# Designing a minibinder against a PaaI family thioesterase

A protein surface that mixes hydrocarbon with charge asks two things of a binder: to cover the apolar side chains, and to do so without depriving polar neighbours of partners. The site studied here, on a PaaI family thioesterase from Lolliginicoccus, posed this problem across helices and adjoining loops. All structures and binding outcomes were predicted by computation; none came from an assay.

Target sequence: MPPIDTDQPRTRSIINAFIQQSIPAVPRLGIEVVELREGRAVSALPLEGNANHFGAMYAGSLFCAGELLAGVLVAPSFDFAAYYPTVKHLAIDYLRPARTDVLATAELDTTTLERMRADVTAQGRASWQLDVEITDTSGEIVATMSGECQVRSWT

Starting 86-residue binder: SKKKEKLKKLYKKIMKVLFKVALKLQNGDPSEDEKKDMKEMLEEMLEMIEKILSMDDLDEEERKLFQQAAEYVRELIEEIDELEEQ

Predicted structure:
Amino acid sequence: MPPIDTDQPRTRSIINAFIQQSIPAVPRLGIEVVELREGRAVSALPLEGNANHFGAMYAGSLFCAGELLAGVLVAPSFDFAAYYPTVKHLAIDYLRPARTDVLATAELDTTTLERMRADVTAQGRASWQLDVEITDTSGEIVATMSGECQVRSWT
Amino acid sequence: SKKKEKLKKLYKKIMKVLFKVALKLQNGDPSEDEKKDMKEMLEEMLEMIEKILSMDDLDEEERKLFQQAAEYVRELIEEIDELEEQ
């Protein structure tokens, strides 16, 4: 069978090991990054261990699953040895109770990434907008996030 | 202790490098030169980790971390070897 670009357990495990050692709250909430490529990141948050007193997903855990993507989404495009991400503003709208595991999804298109690369070259930083959709296992949107983020050069 | 802090910092640096390699293998199409360079660096890293693991005064938590790092390095070397066989 020819090799195909399927998600490899080795690389996913290593990606998550780095994230988890960098941010100890991530493994405490059970958050995993389940997809990460240039311009796209998805985190998973389990309901188990994150339910509130009504059995729905705790609002703070939802925020954490989406907020993680502010740094993770740009990692394939901006080497952390040379750059670092920051969050200036991030808001969440809770649209309906989440009663399953959820996925948080964020994307950046190529045009935005190219503009960000140009801005970093010219000014040492680039602002960008983070938009996150948080969906339950039926695909229903249970929350959305919107924020202003930056990538900054160390030098 | 200063030694413990140095080992913790070293572990973090190792995991940062492994993160970059994993992203390249998962999302990139590394050239033959890039695969060779990554493999050589990973082999050197494995040697360094094995030297750390041979220390008599490594505590149980430190030993588990560096054992896991060594396993990750071996898994990435194996991933590169499988790509070279194609």

The binder presented helices 1 and 3 to the site. Each design carried several swaps and was compared with the parent, the best binder so far. Residues belong to the binder unless identified as the target's.

## 1. E75->W and E78->R

In helix 3, E75 lay against target R10, and E78 formed a salt bridge with it. In this variant, the binder's predicted hold was weaker. W75 extended to target T11 and I14, but R78 put positive charge beside the target arginine, and repulsion probably outweighed the extra coverage.

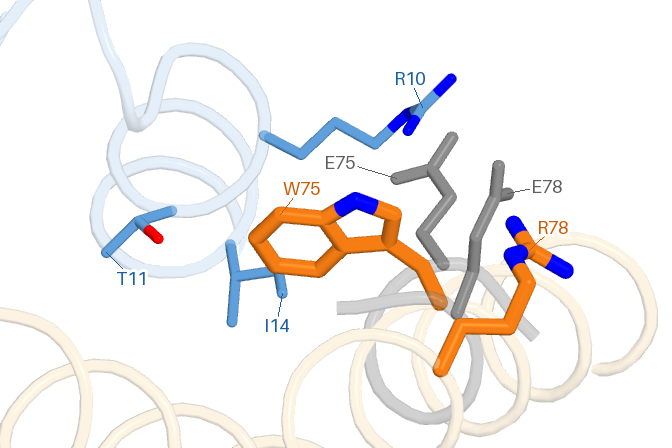
E75->W and E78->R near target R10, T11 and I14, with old side chains gray, new ones orange and target residues blue. Here and below, any dashes link polar atoms that lie close in one sampled model; the text follows the consensus of the predictions, so the two can differ.

## 2. L18->F and E75->F

L18 in helix 1 grazed target I14, while E75 met target R10. Together the swaps were predicted to destabilize the complex greatly. No reliable binding geometry emerged, so contacts could not explain the loss.

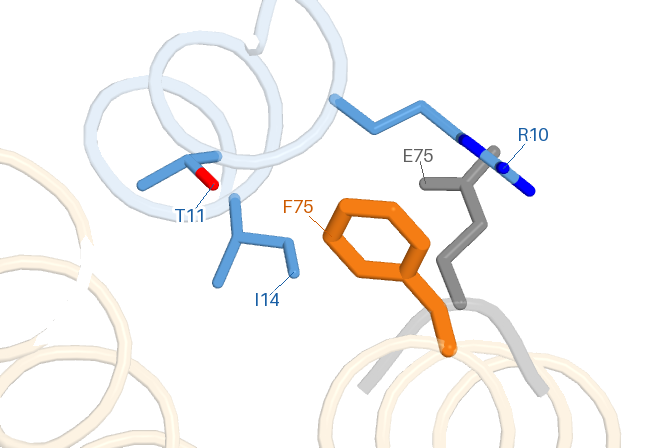
E75->F near target R10, T11 and I14.

## 3. L23->Q, L76->Q and E78->D

L23 in helix 1 rested on target I15, L36 and A75; in helix 3, L76 touched target I14 and E78 paired with target R10. The predicted binding outlook was strongly negative. The binder could not be placed with confidence, plausibly because polar amides had replaced leucines facing apolar surface.

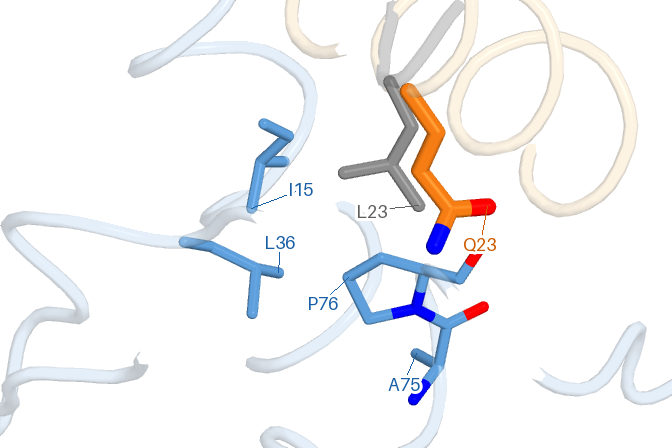
L23->Q, overlaid on the parent's pose, with target I15, L36, A75 and P76.

## 4. K20->R, L23->A and Q86->D

K20 in helix 1 paired with target D79, L23 covered target I15, L36 and A75, and terminal Q86 had no lasting partner. The variant was dropped, with far worse predicted binding. R20 kept the salt bridge and D86 stayed free, but A23 only brushed target I15, making lost hydrophobic contact the likeliest cause.

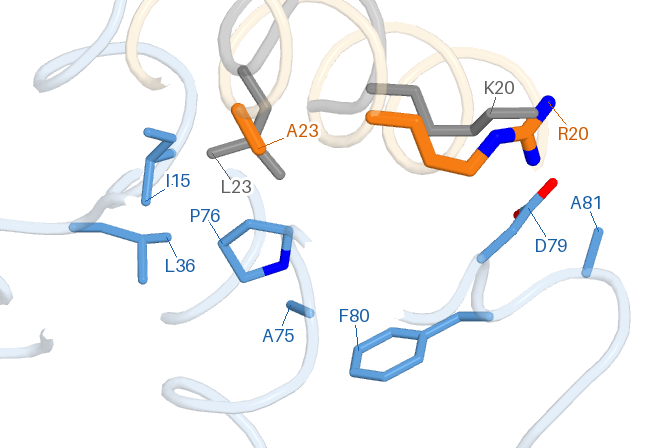
L23->A and K20->R near target I15, L36, A75 and D79.

## 5. Y11->F, K12->R and K20->R

In helix 1, Y11 and K12 skimmed target Q21, and K20 paired with target D79. The modelled hold was stronger, and this design became the parent. F11 and R12 both settled against target Q21, while R20 preserved the salt bridge. Closer coverage of the glutamine may have helped, although no swap was isolated.

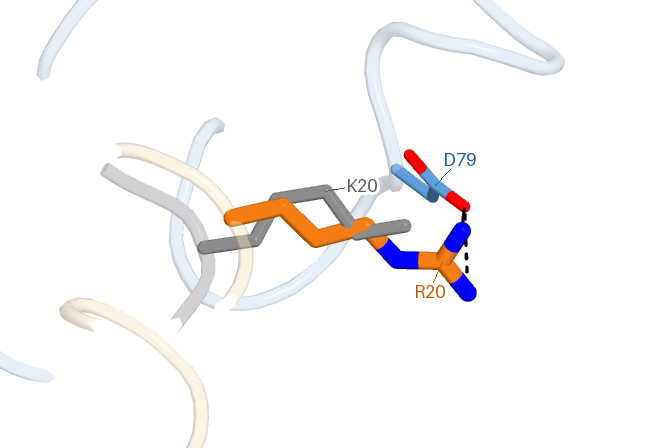
K20->R beside target D79.

## 6. A22->I and E78->H

A22 in helix 1 sat against target T11 and I14, and E78 paired with target R10. The swaps were computed to destabilize the complex severely. I22 kept the same neighbours, but H78 disengaged and the binder moved, breaking the hydrogen bond from Q26 to target T11. Branched bulk at close quarters, the missing acid, or both may have been responsible.

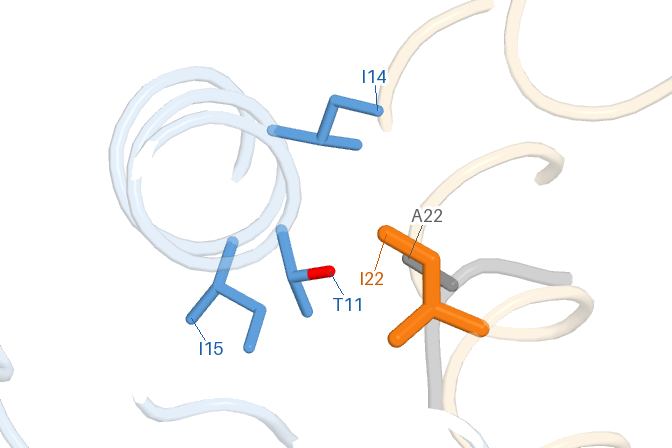
A22->I near target T11, I14 and I15.

## 7. N27->W and E79->W

N27, late in helix 1, touched target R37, and E79 in helix 3 formed a salt bridge with target R10. The outlook for binding was predicted to be negative. W27 spread over target T11, L36, R37 and P76 and hydrogen-bonded to the backbone of target I4. However, W79 merely leaned on target R10, and R20 lost target D79. The added surface apparently could not repay the broken ion pairs.

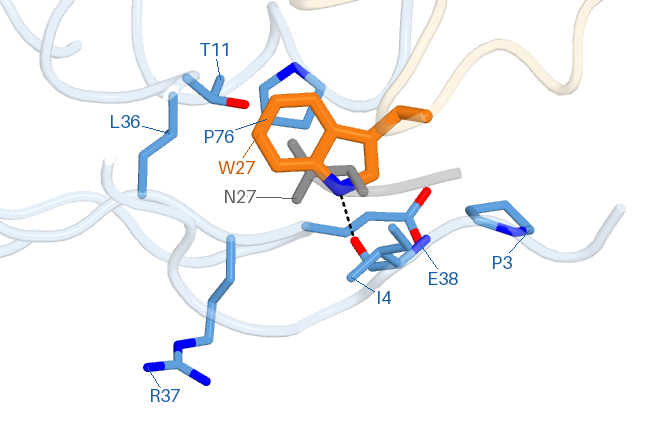
N27->W among target I4, T11, L36, R37 and P76.

## 8. M15->F, A22->D and L25->I

Along helix 1, M15 contacted target A17, F18 and Q21, A22 met target T11 and I14, and L25 grazed target T11. Predicted to bind worse, the variant was discarded. D22 gained a salt bridge to target R10 and hydrogen bonds to target T11, F15 traded target Q21 for I14, and I25 lost contact. The binder also shifted, separating F19 from target F18 and L23 from target I15 and L36. The contacts did not single out a cause.

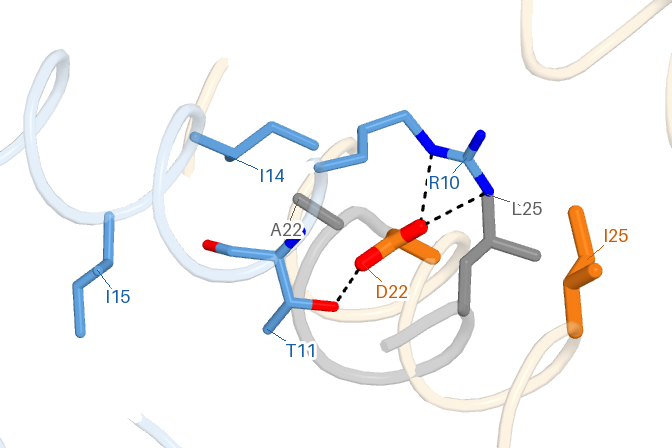
A22->D and L25->I near target R10, T11, I14 and I15.

## 9. A22->Q and N27->R

A22 faced target T11 and I14, and N27 touched target R37. With these swaps the predicted hold was stronger, giving a new parent. Q22 hydrogen-bonded to target Q8, R10 and T11 while still covering I14, and R27 reached target I4. The binder shifted, bringing R12 onto target F18 and S22. The apolar contacts lost in design 8 were lost here too, so they were unlikely to explain that result alone. A flexible, neutral amide may suit this polar edge better than isoleucine or aspartate.

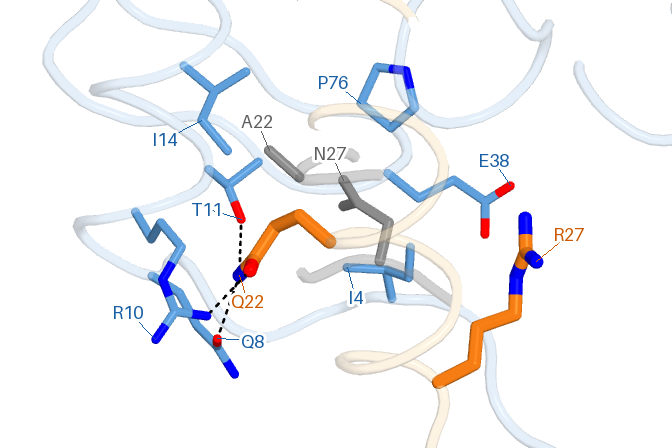
A22->Q and N27->R near target I4, Q8, R10, T11 and I14.

## 10. K16->I and P30->A

K16 in helix 1 lay against target F18 and F80, whereas P30, in a loop, had no lasting target contact. The swaps were predicted to stabilize the complex and were carried forward. I16 retained both phenylalanines and added target A81, while A30 remained uninvolved. An uncharged aliphatic group probably suited this aromatic patch, though an indirect loop effect remained possible.

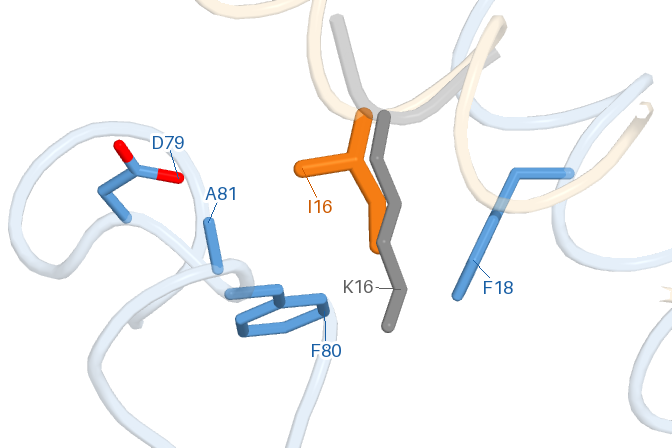
K16->I near target F18, F80 and A81.

## 11. Q68->F and Y72->I

In helix 3, Q68 just reached target A17, while Y72 covered target R10, S13 and I14 and hydrogen-bonded to the S13 backbone. The computed binding outlook was positive, and the design became the parent. F68 covered target S13 and A17, and I72 kept target R10 and I14. Sharing this surface between neighbouring helical turns seemed to compensate for the lost hydrogen bond.

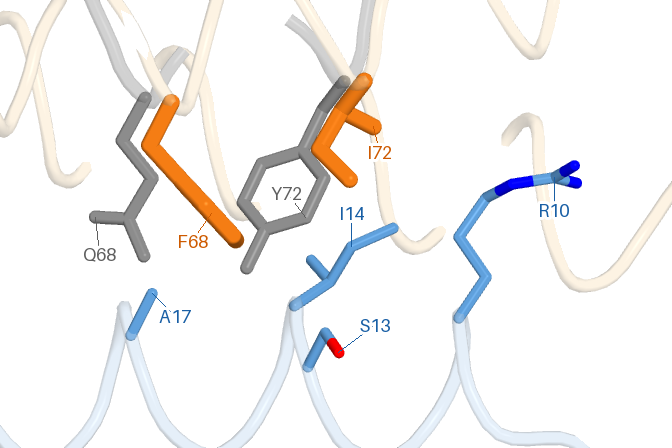
Q68->F and Y72->I against target R10, S13, I14 and A17.

## 12. F19->Y, E75->Y and E79->K

F19 in helix 1 nestled among target T11, I14, I15, L36, A75 and P76, while E75 and E79 both paired with target R10. This variant was dropped for poorer predicted binding. Y19 lost target I14 and L36, Y75 touched the arginine without balancing its charge, and K79 disengaged. The salt bridge from R20 to target D79 also broke. Both weaker electrostatics and a hydroxyl in an apolar pocket could have contributed.

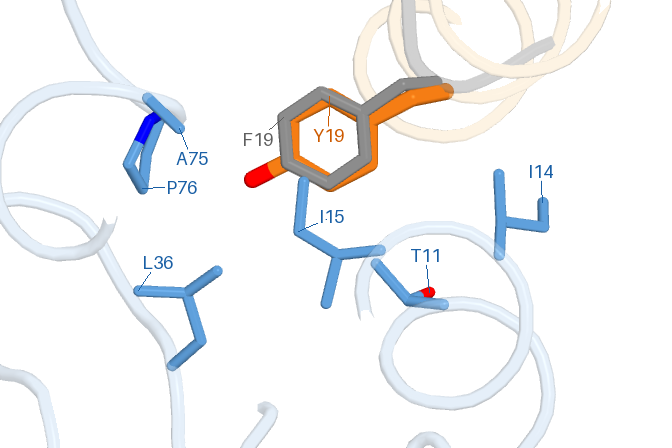
F19->Y among target T11, I14, I15, L36, A75 and P76.

## 13. R20->I, L23->R and D29->E

R20 paired with target D79, L23 now rested on target P76, and loop residue D29 had no stable partner. The predicted hold was much weaker. I20 touched target A81 but could form no salt bridge, and E29 stayed free. R23 hydrogen-bonded to the backbone of target P76 and S77, yet I16 lost target F80 and A81, and R27 approached the like-charged target R117. These disruptions presumably outweighed the new bonds.

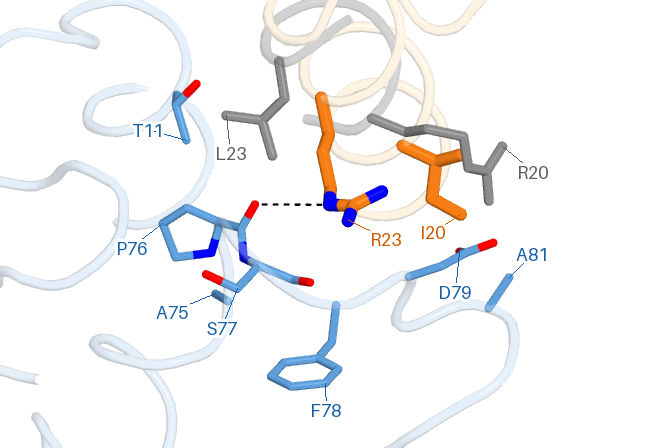
L23->R and R20->I near target P76, S77, F78, D79 and A81.

## 14. R20->K and F68->Y

R20 paired with target D79, and F68 covered target S13 and A17. The swaps left the predicted stability of the complex about the same, so the parent was retained. K20 kept the salt bridge, and Y68 hydrogen-bonded to target S13 and the I14 backbone. Such bonds may only have repaid the cost of removing water from the hydroxyl.

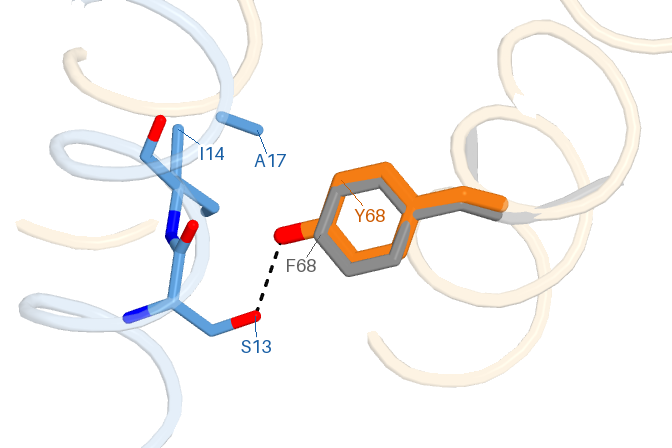
F68->Y near target S13, I14 and A17.

## 15. F19->V, D29->E and E61->D

F19 filled the pocket around target I15, L36 and P76, D29 was free, and E61 in helix 3 skimmed target Q21. The modelled binding outlook was negative. V19 reached only target I15, and neither new acid engaged the target. Valine was probably too small to span the pocket.

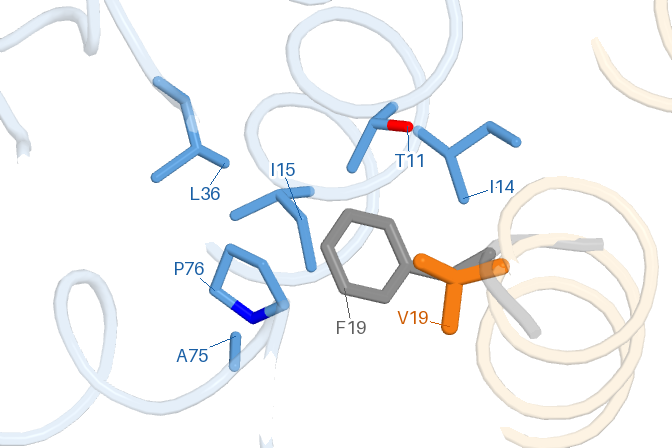
F19->V among target T11, I14, I15, L36, A75 and P76.

## 16. R20->K and L65->Q

R20 paired with target D79, and L65 in helix 3 lay against target Q21. Predicted binding showed neither clear gain nor loss, and the parent stood. K20 again preserved the salt bridge. Q65 largely withdrew from target Q21, but new hydrogen bonds to that residue from K8 and R12 may have compensated.

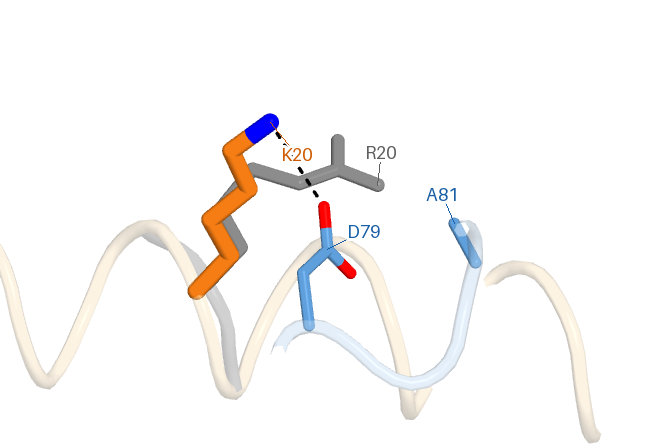
R20->K near target D79 and A81.

## 17. M15->V and L23->W

M15 spanned target I14, A17 and F18, and L23 touched target P76. In this variant, the computed hold was far weaker. V15 retained only target F18. W23 reached target F78 and D79 and hydrogen-bonded to the P76 backbone, but I16 lost target F80 and F19 lost target T11. Shortening one side chain while enlarging another probably unseated helix 1.

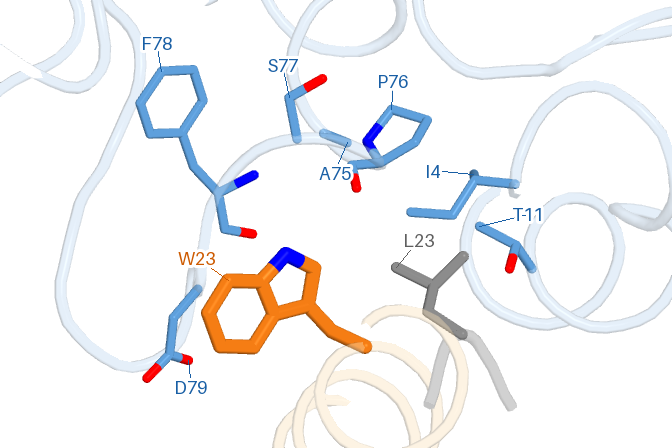
L23->W near target P76, F78 and D79.

## 18. M15->F and I72->M

M15 lay across target I14, A17 and F18, and I72 met target R10 and I14. The swaps were predicted to destabilize the complex and were not kept. Both new residues retained these partners, and only the contact of F11 with target A17 disappeared, which hardly explained the outcome.

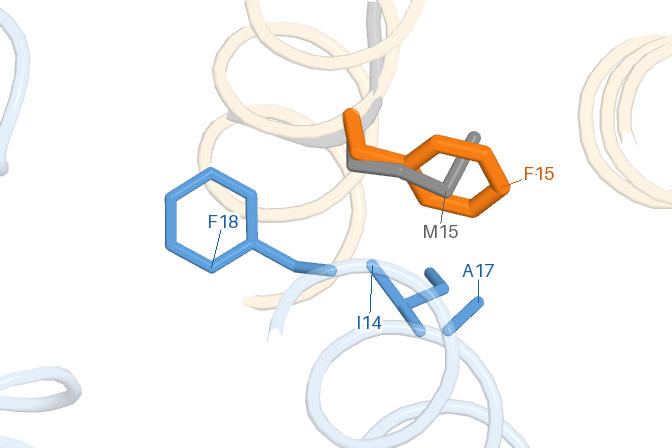
M15->F against target I14, A17 and F18.

## The final binder and what the site favored

Design 11 was the best overall, with a confidently modelled interface and far better predicted binding than the start. It carried Y11->F, K12->R, K16->I, K20->R, A22->Q, N27->R, P30->A, Q68->F and Y72->I.

Final sequence: SKKKEKLKKLFRKIMIVLFRVQLKLQRGDASEDEKKDMKEMLEEMLEMIEKILSMDDLDEEERKLFQFAAEIVRELIEEIDELEEQ

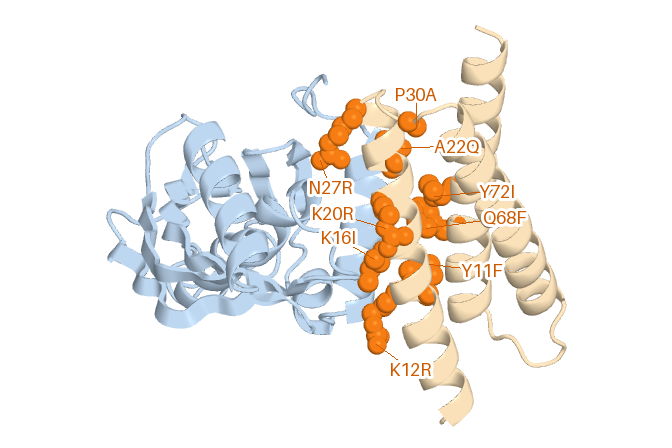
The final complex, with the target pale blue, the binder pale orange and side chains that differ from the start as orange spheres.

Because swaps came in groups, preferences at single positions remained inferences. The predictions favored an apolar centre on helix 1: methionine at 15 across target I14, A17 and F18, isoleucine at 16 against target F18 and F80, phenylalanine at 19 in the pocket around target I15 and L36, and leucine at 23 beside target P76. Helix 3 extended this surface with an aromatic ring at 68 and isoleucine at 72.

Around that centre, the predictions favored F11 and R12 near target Q21, and glutamines at 22 and 26 hydrogen-bonding around target T11. Target D79 called for a positive residue at 20, with lysine and arginine apparently interchangeable, while target R10 called for glutamates at 75 and 79.

The changes to avoid were replacing M15, F19 or L23, removing the charge at 20, and exchanging the glutamates near target R10, including E78, for aromatic or basic residues. Every design that did so had worse predicted binding, even when the new side chain touched more of the target.